User: The target is an SCP2 domain-containing protein from Gammaproteobacteria, and the design is a 94-residue minibinder.

Target: MDITLLLNTWQEALKDRFRSGFLPIEDTIFQFQFEAQAEAPLFLTANQQAFALFPGTHQVPTLTLFVSDHATALRLLTGEEDGMTAFMAGSYRADGNIILSQLLLYVFQQPALLQTQEVID

Starting design: EEEEEEQEERRIMYGDYLQFMEYLREFFRENGLEGFEPVIEPYLEEFYGLDPDDEEEYERIEEIFRRAWRVFRRAVQELFERQEERERERERER

The predicted pose of the binder on its target:
């Protein structure tokens, strides 16, 4: 697995989606761990100004997200996969502040996409 | 044996749902969204009284979780709209 190519793919998919207003001022560190064969871990840092992607495992992440594979995690971040459905199906779990994990998803999603998915109520 | 595994899976998911509910209340308080607390309080009270080991009650637990998630989405949308409105007002006032 070429982690550099993966991180570049994530960067390109997410760079125009970042909306920092939901996050705290200080850096939040989102660790991703994966269940699928040999999918290398990575972490994302985010604050009120920017996000960044790094390979590997941070020593003291704010939150760890356990996801089935890299592709599922990216689809969750872009809104191509519904977070509630994935969470209830067990495709994605959080260790720690689960609400913060959902705010991370919304940081990268467009409001119009969220409105389309929220027609139920 | 299989029944024990299914019950363990439900208990694990129930723990995740419970953490979501507890953090959701903190989220409302920390972000000036206390108006959403009455919307979820009746569901939370029912949720805490349900038995995740009972299959019919577990279905209700899942339905309550879905409702709580939808309320959470509305709360996040409200927070986003407030931020956009404040930014527009600052631009007009300099």
């Amino acid at each position: 697995m070429d982690i550099t190519l993966l991180l570049n793919t994530w960067q390109e998919a997410l760079k125009d989606r970042f909306r920092s207003g939901f996050l705290p001022i200080e850096d939040t560190i989102f660790q991703f761990q994966f269940e699928a064969q040999a999918e290398a871990p990575l972490f994302l840092t985010a604050n009120q100004q920017a996000f960044a992607l790094f390979p590997g495992t941070h020593q003291v992440p704010t939150l760890t997200l356990f996801v089935s594979d890299h592709a599922t995690a990216l689809r969750l971040l872009t809104g191509e996969e519904d977070g509630m459905t994935a969470f209830m199906a067990g495709s994605y779990r959080a260790d720690g502040n689960i609400i913060l994990s959902q705010l991370l998803l919304y940081v990268f999603q467009q409001p119009a996409l969220l409105q389309t998915q929220e027609v139920i109520d | 044996e299989e029944e024990e595994e299914e019950q363990e899976e439900r208990r694990i998911m129930y723990g995740d749902y419970l953490q979501f509910m507890e953090y959701l209340r903190e989220f409302f308080r920390e972000n000036g969204l206390e108006g959403f607390e009455p919307v979820i309080e009746p569901y939370l009270e029912e949720f805490y009284g349900l038995d995740p080991d009972d299959e019919e009650e577990y279905e209700r637990i899942e339905e309550i979780f879905r409702r709580a998630w939808r309320v959470f989405r509305r709360a996040v949308q409200e927070l986003f709209e407030r931020q956009e409105e404040r930014e527009r007002e600052r631009e007009r006032e300099r």

How does the design sit?

Advisor: All structures and binding outcomes here are computed predictions, not measurements. Binder helix 1 rests Y17, F20, Y23 and F27 on a hydrophobic surface spanning the target's F87, M88, I98, I99 and L103. Helix 3 runs from the target's M88 past Y106 to the loop around F22. Binder D16 and R73 form salt bridges with target R93 and D82, respectively. Each round mutates the baseline, the best binder so far.

User: What do F27→L in helix 1 and R66→D in helix 3 do?

Advisor: The design ranks far lower. Originally F27 touches the target's I99 and L103, and R66 its M84 and M88. Both replacements are smaller, but with no reliable pose, the cause is unclear.

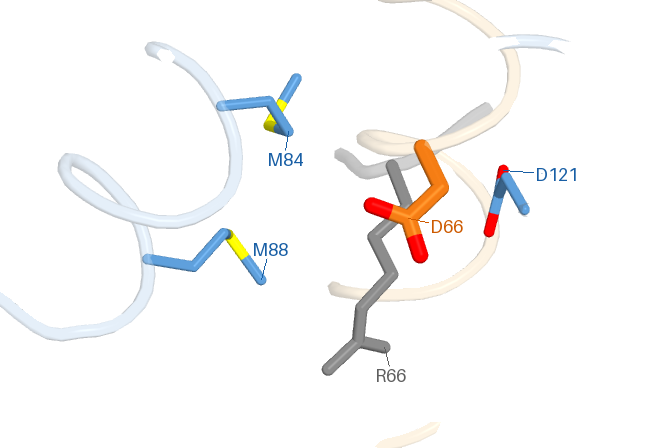
R66→D near target M84 and M88, with the old side chain gray, the new one orange and target residues blue. Each close-up shows one of several predicted models, with close polar atoms joined by dashes; the text counts only contacts that most of the models share.

User: How about F20→Y with E62→F?

Advisor: This pair is far inferior by the score. Y20 still meets target I98 and I99, and F62 still meets M88, but binder W69 loses target F87. An added hydroxyl or bulky ring may disturb neighboring packing.

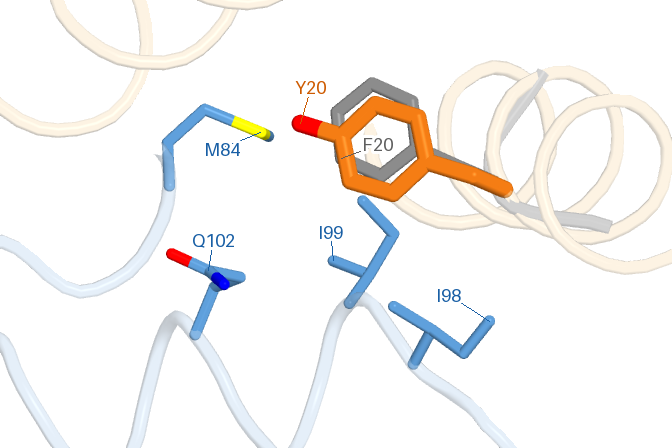
F20→Y beside target I98 and I99.

User: And Y17→I with F20→V?

Advisor: It ranks much lower, and its placement is uncertain. The original rings cover target F87, M88, I98 and I99, a surface smaller branched side chains may fill poorly.

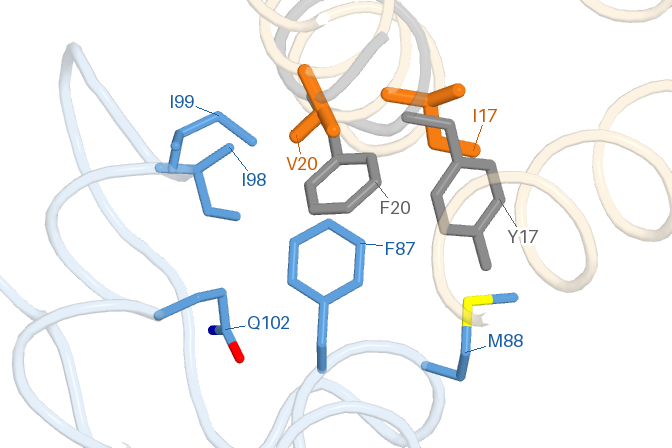
Y17→I and F20→V near target F87, M88, I98 and I99.

User: What follows from Y23→G and E62→V?

Advisor: The result is inferior by the score. V62 retains target M88, while G23 gives up tyrosine's contacts with G96 and N97 and only grazes I99. Glycine may also loosen the helix.

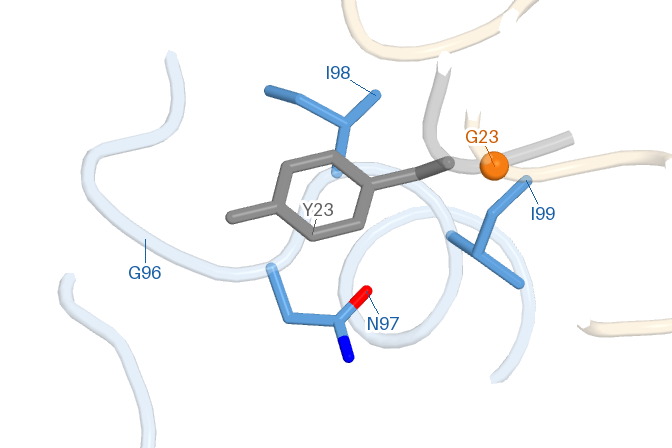
Y23→G beside target G96, N97 and I99.

User: What about Y17→A, R73→L and Q83→F?

Advisor: Together they rank far lower, with no dependable pose. Alanine removes the ring against target F87 and M88, and leucine cannot reproduce R73's salt bridge to D82 or hydrogen bond to Y106. What F83 does where glutamine meets target G21 is unknown.

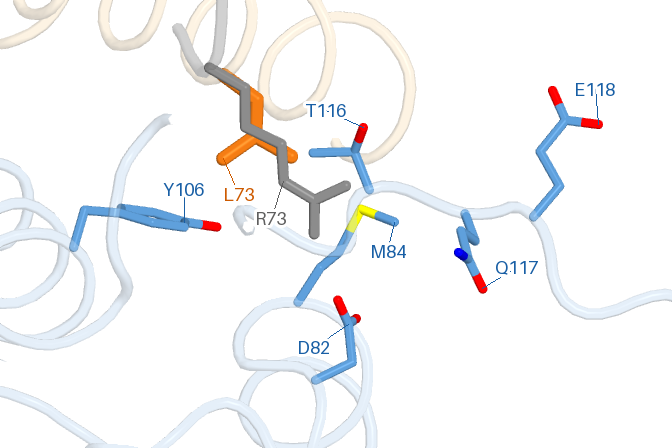
R73→L near target D82 and Y106.

User: How do Y17→F, F27→Y and F72→P fare?

Advisor: They are much inferior by the score, and the pose is unresolved. Proline could disrupt helix 3 where F72 contacts target I99, Q102, L103 and Y106, though the hydroxyl changes in helix 1 may also matter.

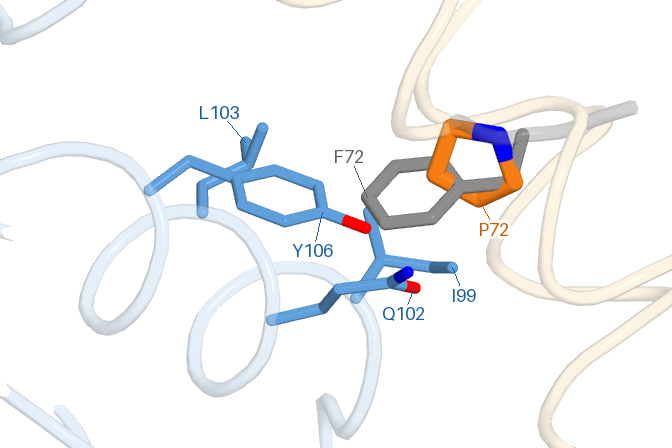
F72→P near target I99, Q102, L103 and Y106.

User: What happens with V76→I and Q83→Y in helix 3?

Advisor: The ranking is about level, so the starting design remains the baseline. I76 trades target F22 for L103, Y83 adds F22, and binder F72 loses target Y106. These shifts may cancel.

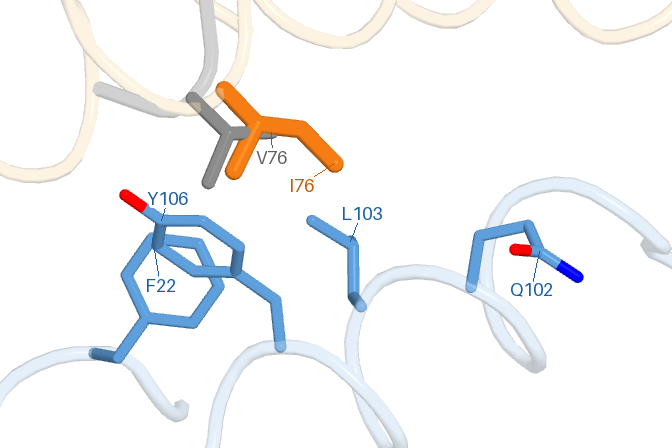
V76→I among target F22, L103 and Y106.

User: And F20→D with L24→F?

Advisor: That design ranks far lower. D20 sits against target F87 and I98, and both mutated positions lose I99. Placing a charge on this oily surface is probably costly.

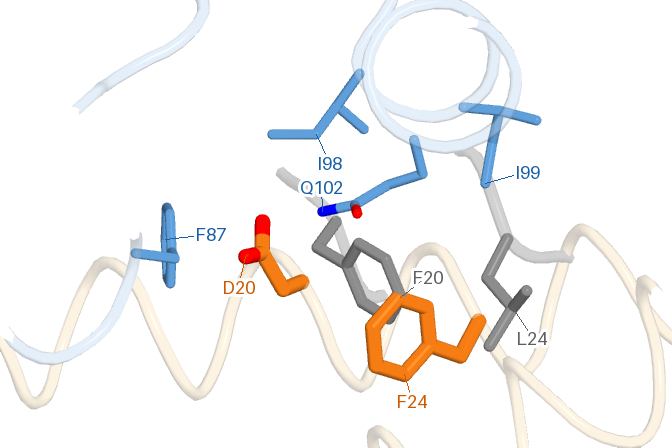
F20→D and L24→F near target F87, I98 and I99.

User: What about R66→D paired with Q77→M?

Advisor: It is inferior by the score. M77 reaches target L114 and Q115, where glutamine only brushes Q115. D66 keeps target M84 but loses M88, suggesting that arginine's length is useful.

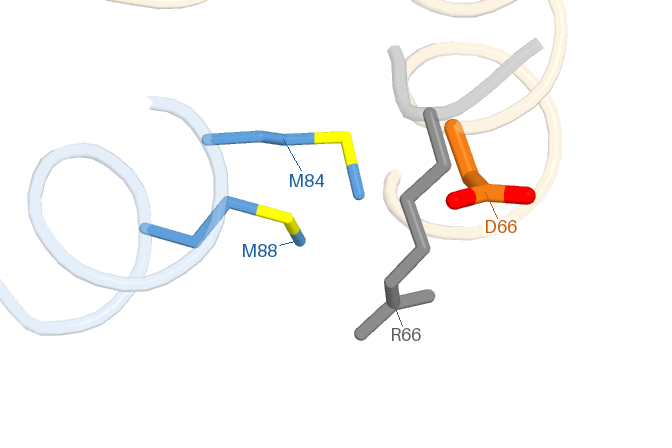
R66→D beside target M84 and M88.

User: How does Y23→W with F65→Y do?

Advisor: It ranks much lower. Tryptophan might crowd the target's G96 and N97, and tyrosine adds polarity where F65 meets F87 and M88. Without a trustworthy pose, both explanations are tentative.

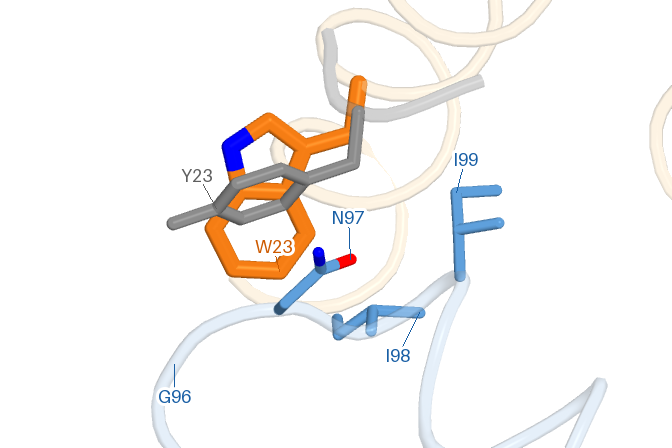
Y23→W near target G96, N97 and I99.

User: What do Y23→Q and F72→W do?

Advisor: The pair is superior by the score and becomes the baseline. Where tyrosine only rests on the target, Q23 hydrogen-bonds to the backbone of G96, I98 and I99. W72 retains phenylalanine's target partners with a broader ring. The amide's fit to exposed backbone plausibly helps, but neither mutation is tested alone.

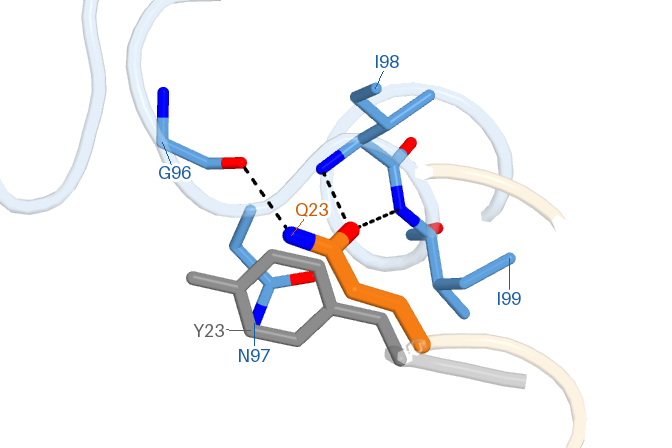
Y23→Q beside target G96, N97, I98 and I99.

User: And W72→Y, L79→V and E84→D, all in helix 3?

Advisor: They rank lower. Y72 hydrogen-bonds to the backbone of target L103 in place of tryptophan's packing there. V79 still touches target F22, and D84 preserves the salt bridge to R19. Reduced hydrophobic bulk may be responsible.

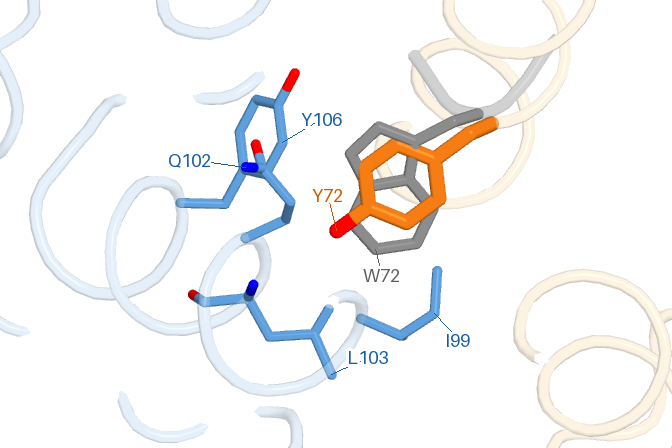
W72→Y among target I99, Q102, L103 and Y106.

User: What comes of F20→M, W69→I and E91→Y?

Advisor: The combination is far inferior by the score. M20 adds target M84 and F87, but I69 loses tryptophan's contacts with G83, F87 and Q102, picking up M88. Position 91 has no lasting contact either way. Removing the central rings may spoil the fit.

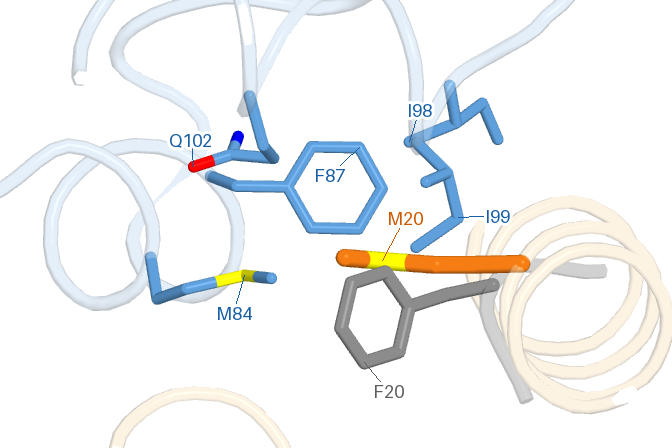
F20→M among target M84, F87, I98 and I99.

User: How about F20→A, E62→I and E84→G?

Advisor: The design ranks far lower. A20 loses target I99 and G84 loses the salt bridge to target R19, while I62 keeps M88. Binder W69 also leaves target G83 and F87, hinting that F20 supports it.

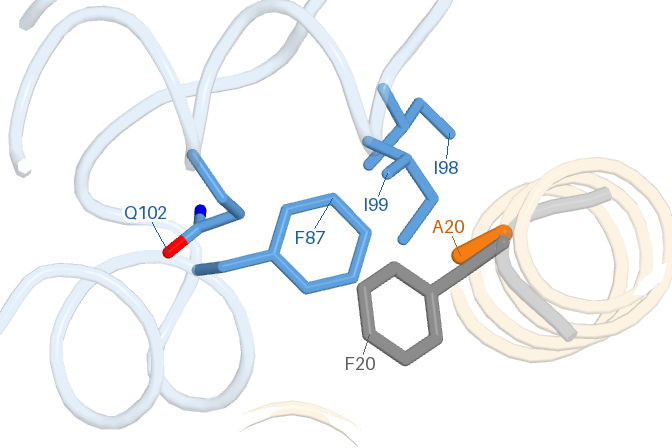
F20→A near target F87, I98 and I99.

User: What about E9→R, V76→L and F80→E?

Advisor: This set ranks higher and is carried forward. E80 gives up phenylalanine's contacts with target P111 and L114 but forms a salt bridge with R19 and a hydrogen bond to Y106. L76 stays against target Y106, and R9 newly skims M88. Charge pairing may explain the gain, though the credit cannot be separated.

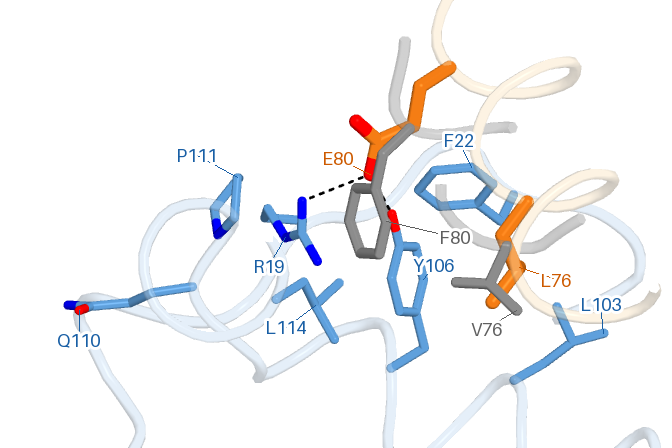
F80→E and V76→L near target R19, F22 and Y106.

User: And Y17→L, Q19→I and L24→R in helix 1?

Advisor: They are inferior by the score. L17 keeps target F87 and M88, and I19 keeps I98. R24 makes only glancing contact with target I99, whose hydrophobic side chain likely suits leucine better.

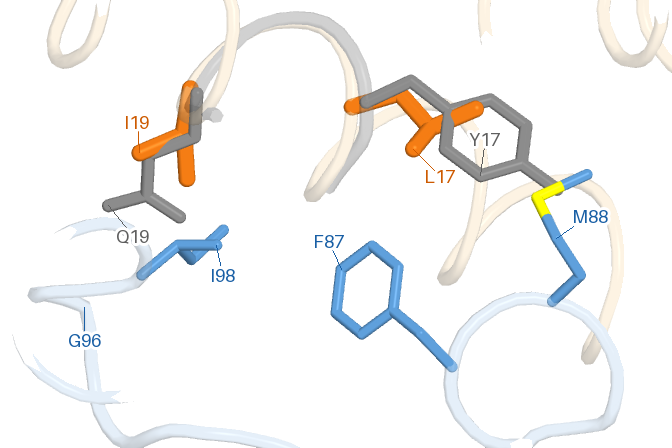
Y17→L and Q19→I near target F87, M88 and I98.

User: What happens with W69→Y and Q83→I?

Advisor: The result is superior by the score, making it the new baseline. Y69 loses target G83, keeps M84 and adds a hydrogen bond to Q102. I83 settles against target G21 and F22, which glutamine only brushes. Either change could contribute.

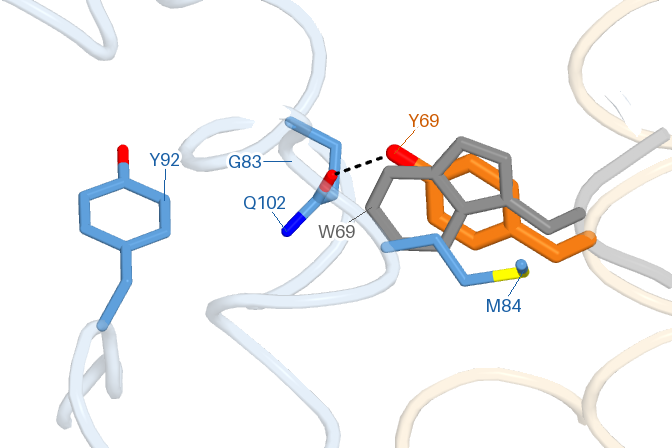
W69→Y near target G83, M84 and Q102.

User: How do F28→L, G32→D and E84→R fare?

Advisor: The ranking is essentially unchanged, and the baseline stays. These positions, in helix 1, a loop and helix 3, make no persistent target contact before or after, which may be why.

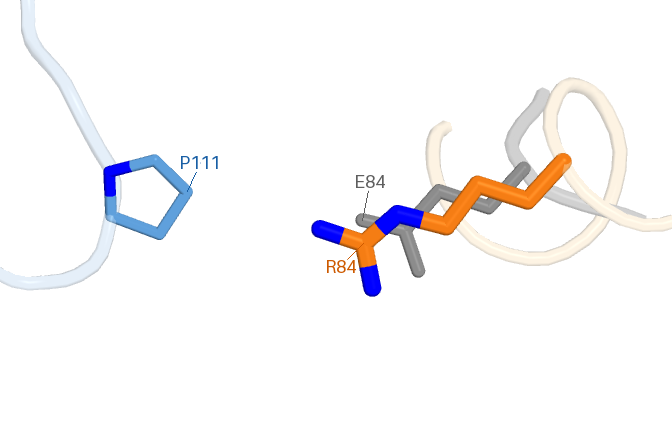
E84→R with target P111.

User: Which design is best overall, and what does this target want?

Advisor: The best carries E9→R, Y23→Q, W69→Y, F72→W, V76→L, F80→E and Q83→I. It ranks far higher than the start, with a confidently predicted interface.

Final design: EEEEEEQERRRIMYGDYLQFMEQLREFFRENGLEGFEPVIEPYLEEFYGLDPDDEEEYERIEEIFRRAYRVWRRALQELEERIEERERERERER

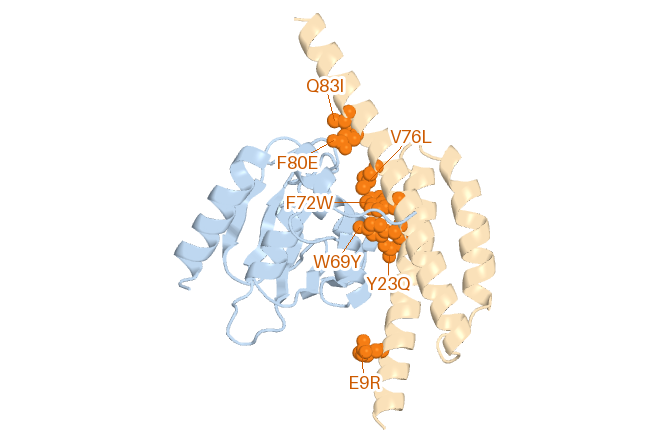
The final complex, with the target pale blue, the binder pale orange and side chains that differ from the start as orange spheres.

The predictions favor an aromatic center: binder Y17 and F65 against target F87 and M88, F20 against I98 and I99, and F27 and W72 against I99 and L103. Binder L24, L76, L79 and I83 extend the hydrophobic cover to target I99, Y106 and F22, while the long R66 spans M84 and M88.

They also favor polar groups with matching partners: binder Q23 at the target backbone around G96 to I99, Y69 at Q102, and salt bridges from D16, R73 and E80 to target R93, D82 and R19, respectively.

They disfavor replacing binder Y17 or F20, shortening R66, adding charge beside target I99, and putting glycine or proline into the contacting helices. Since every round combines mutations, each single-position preference remains an inference.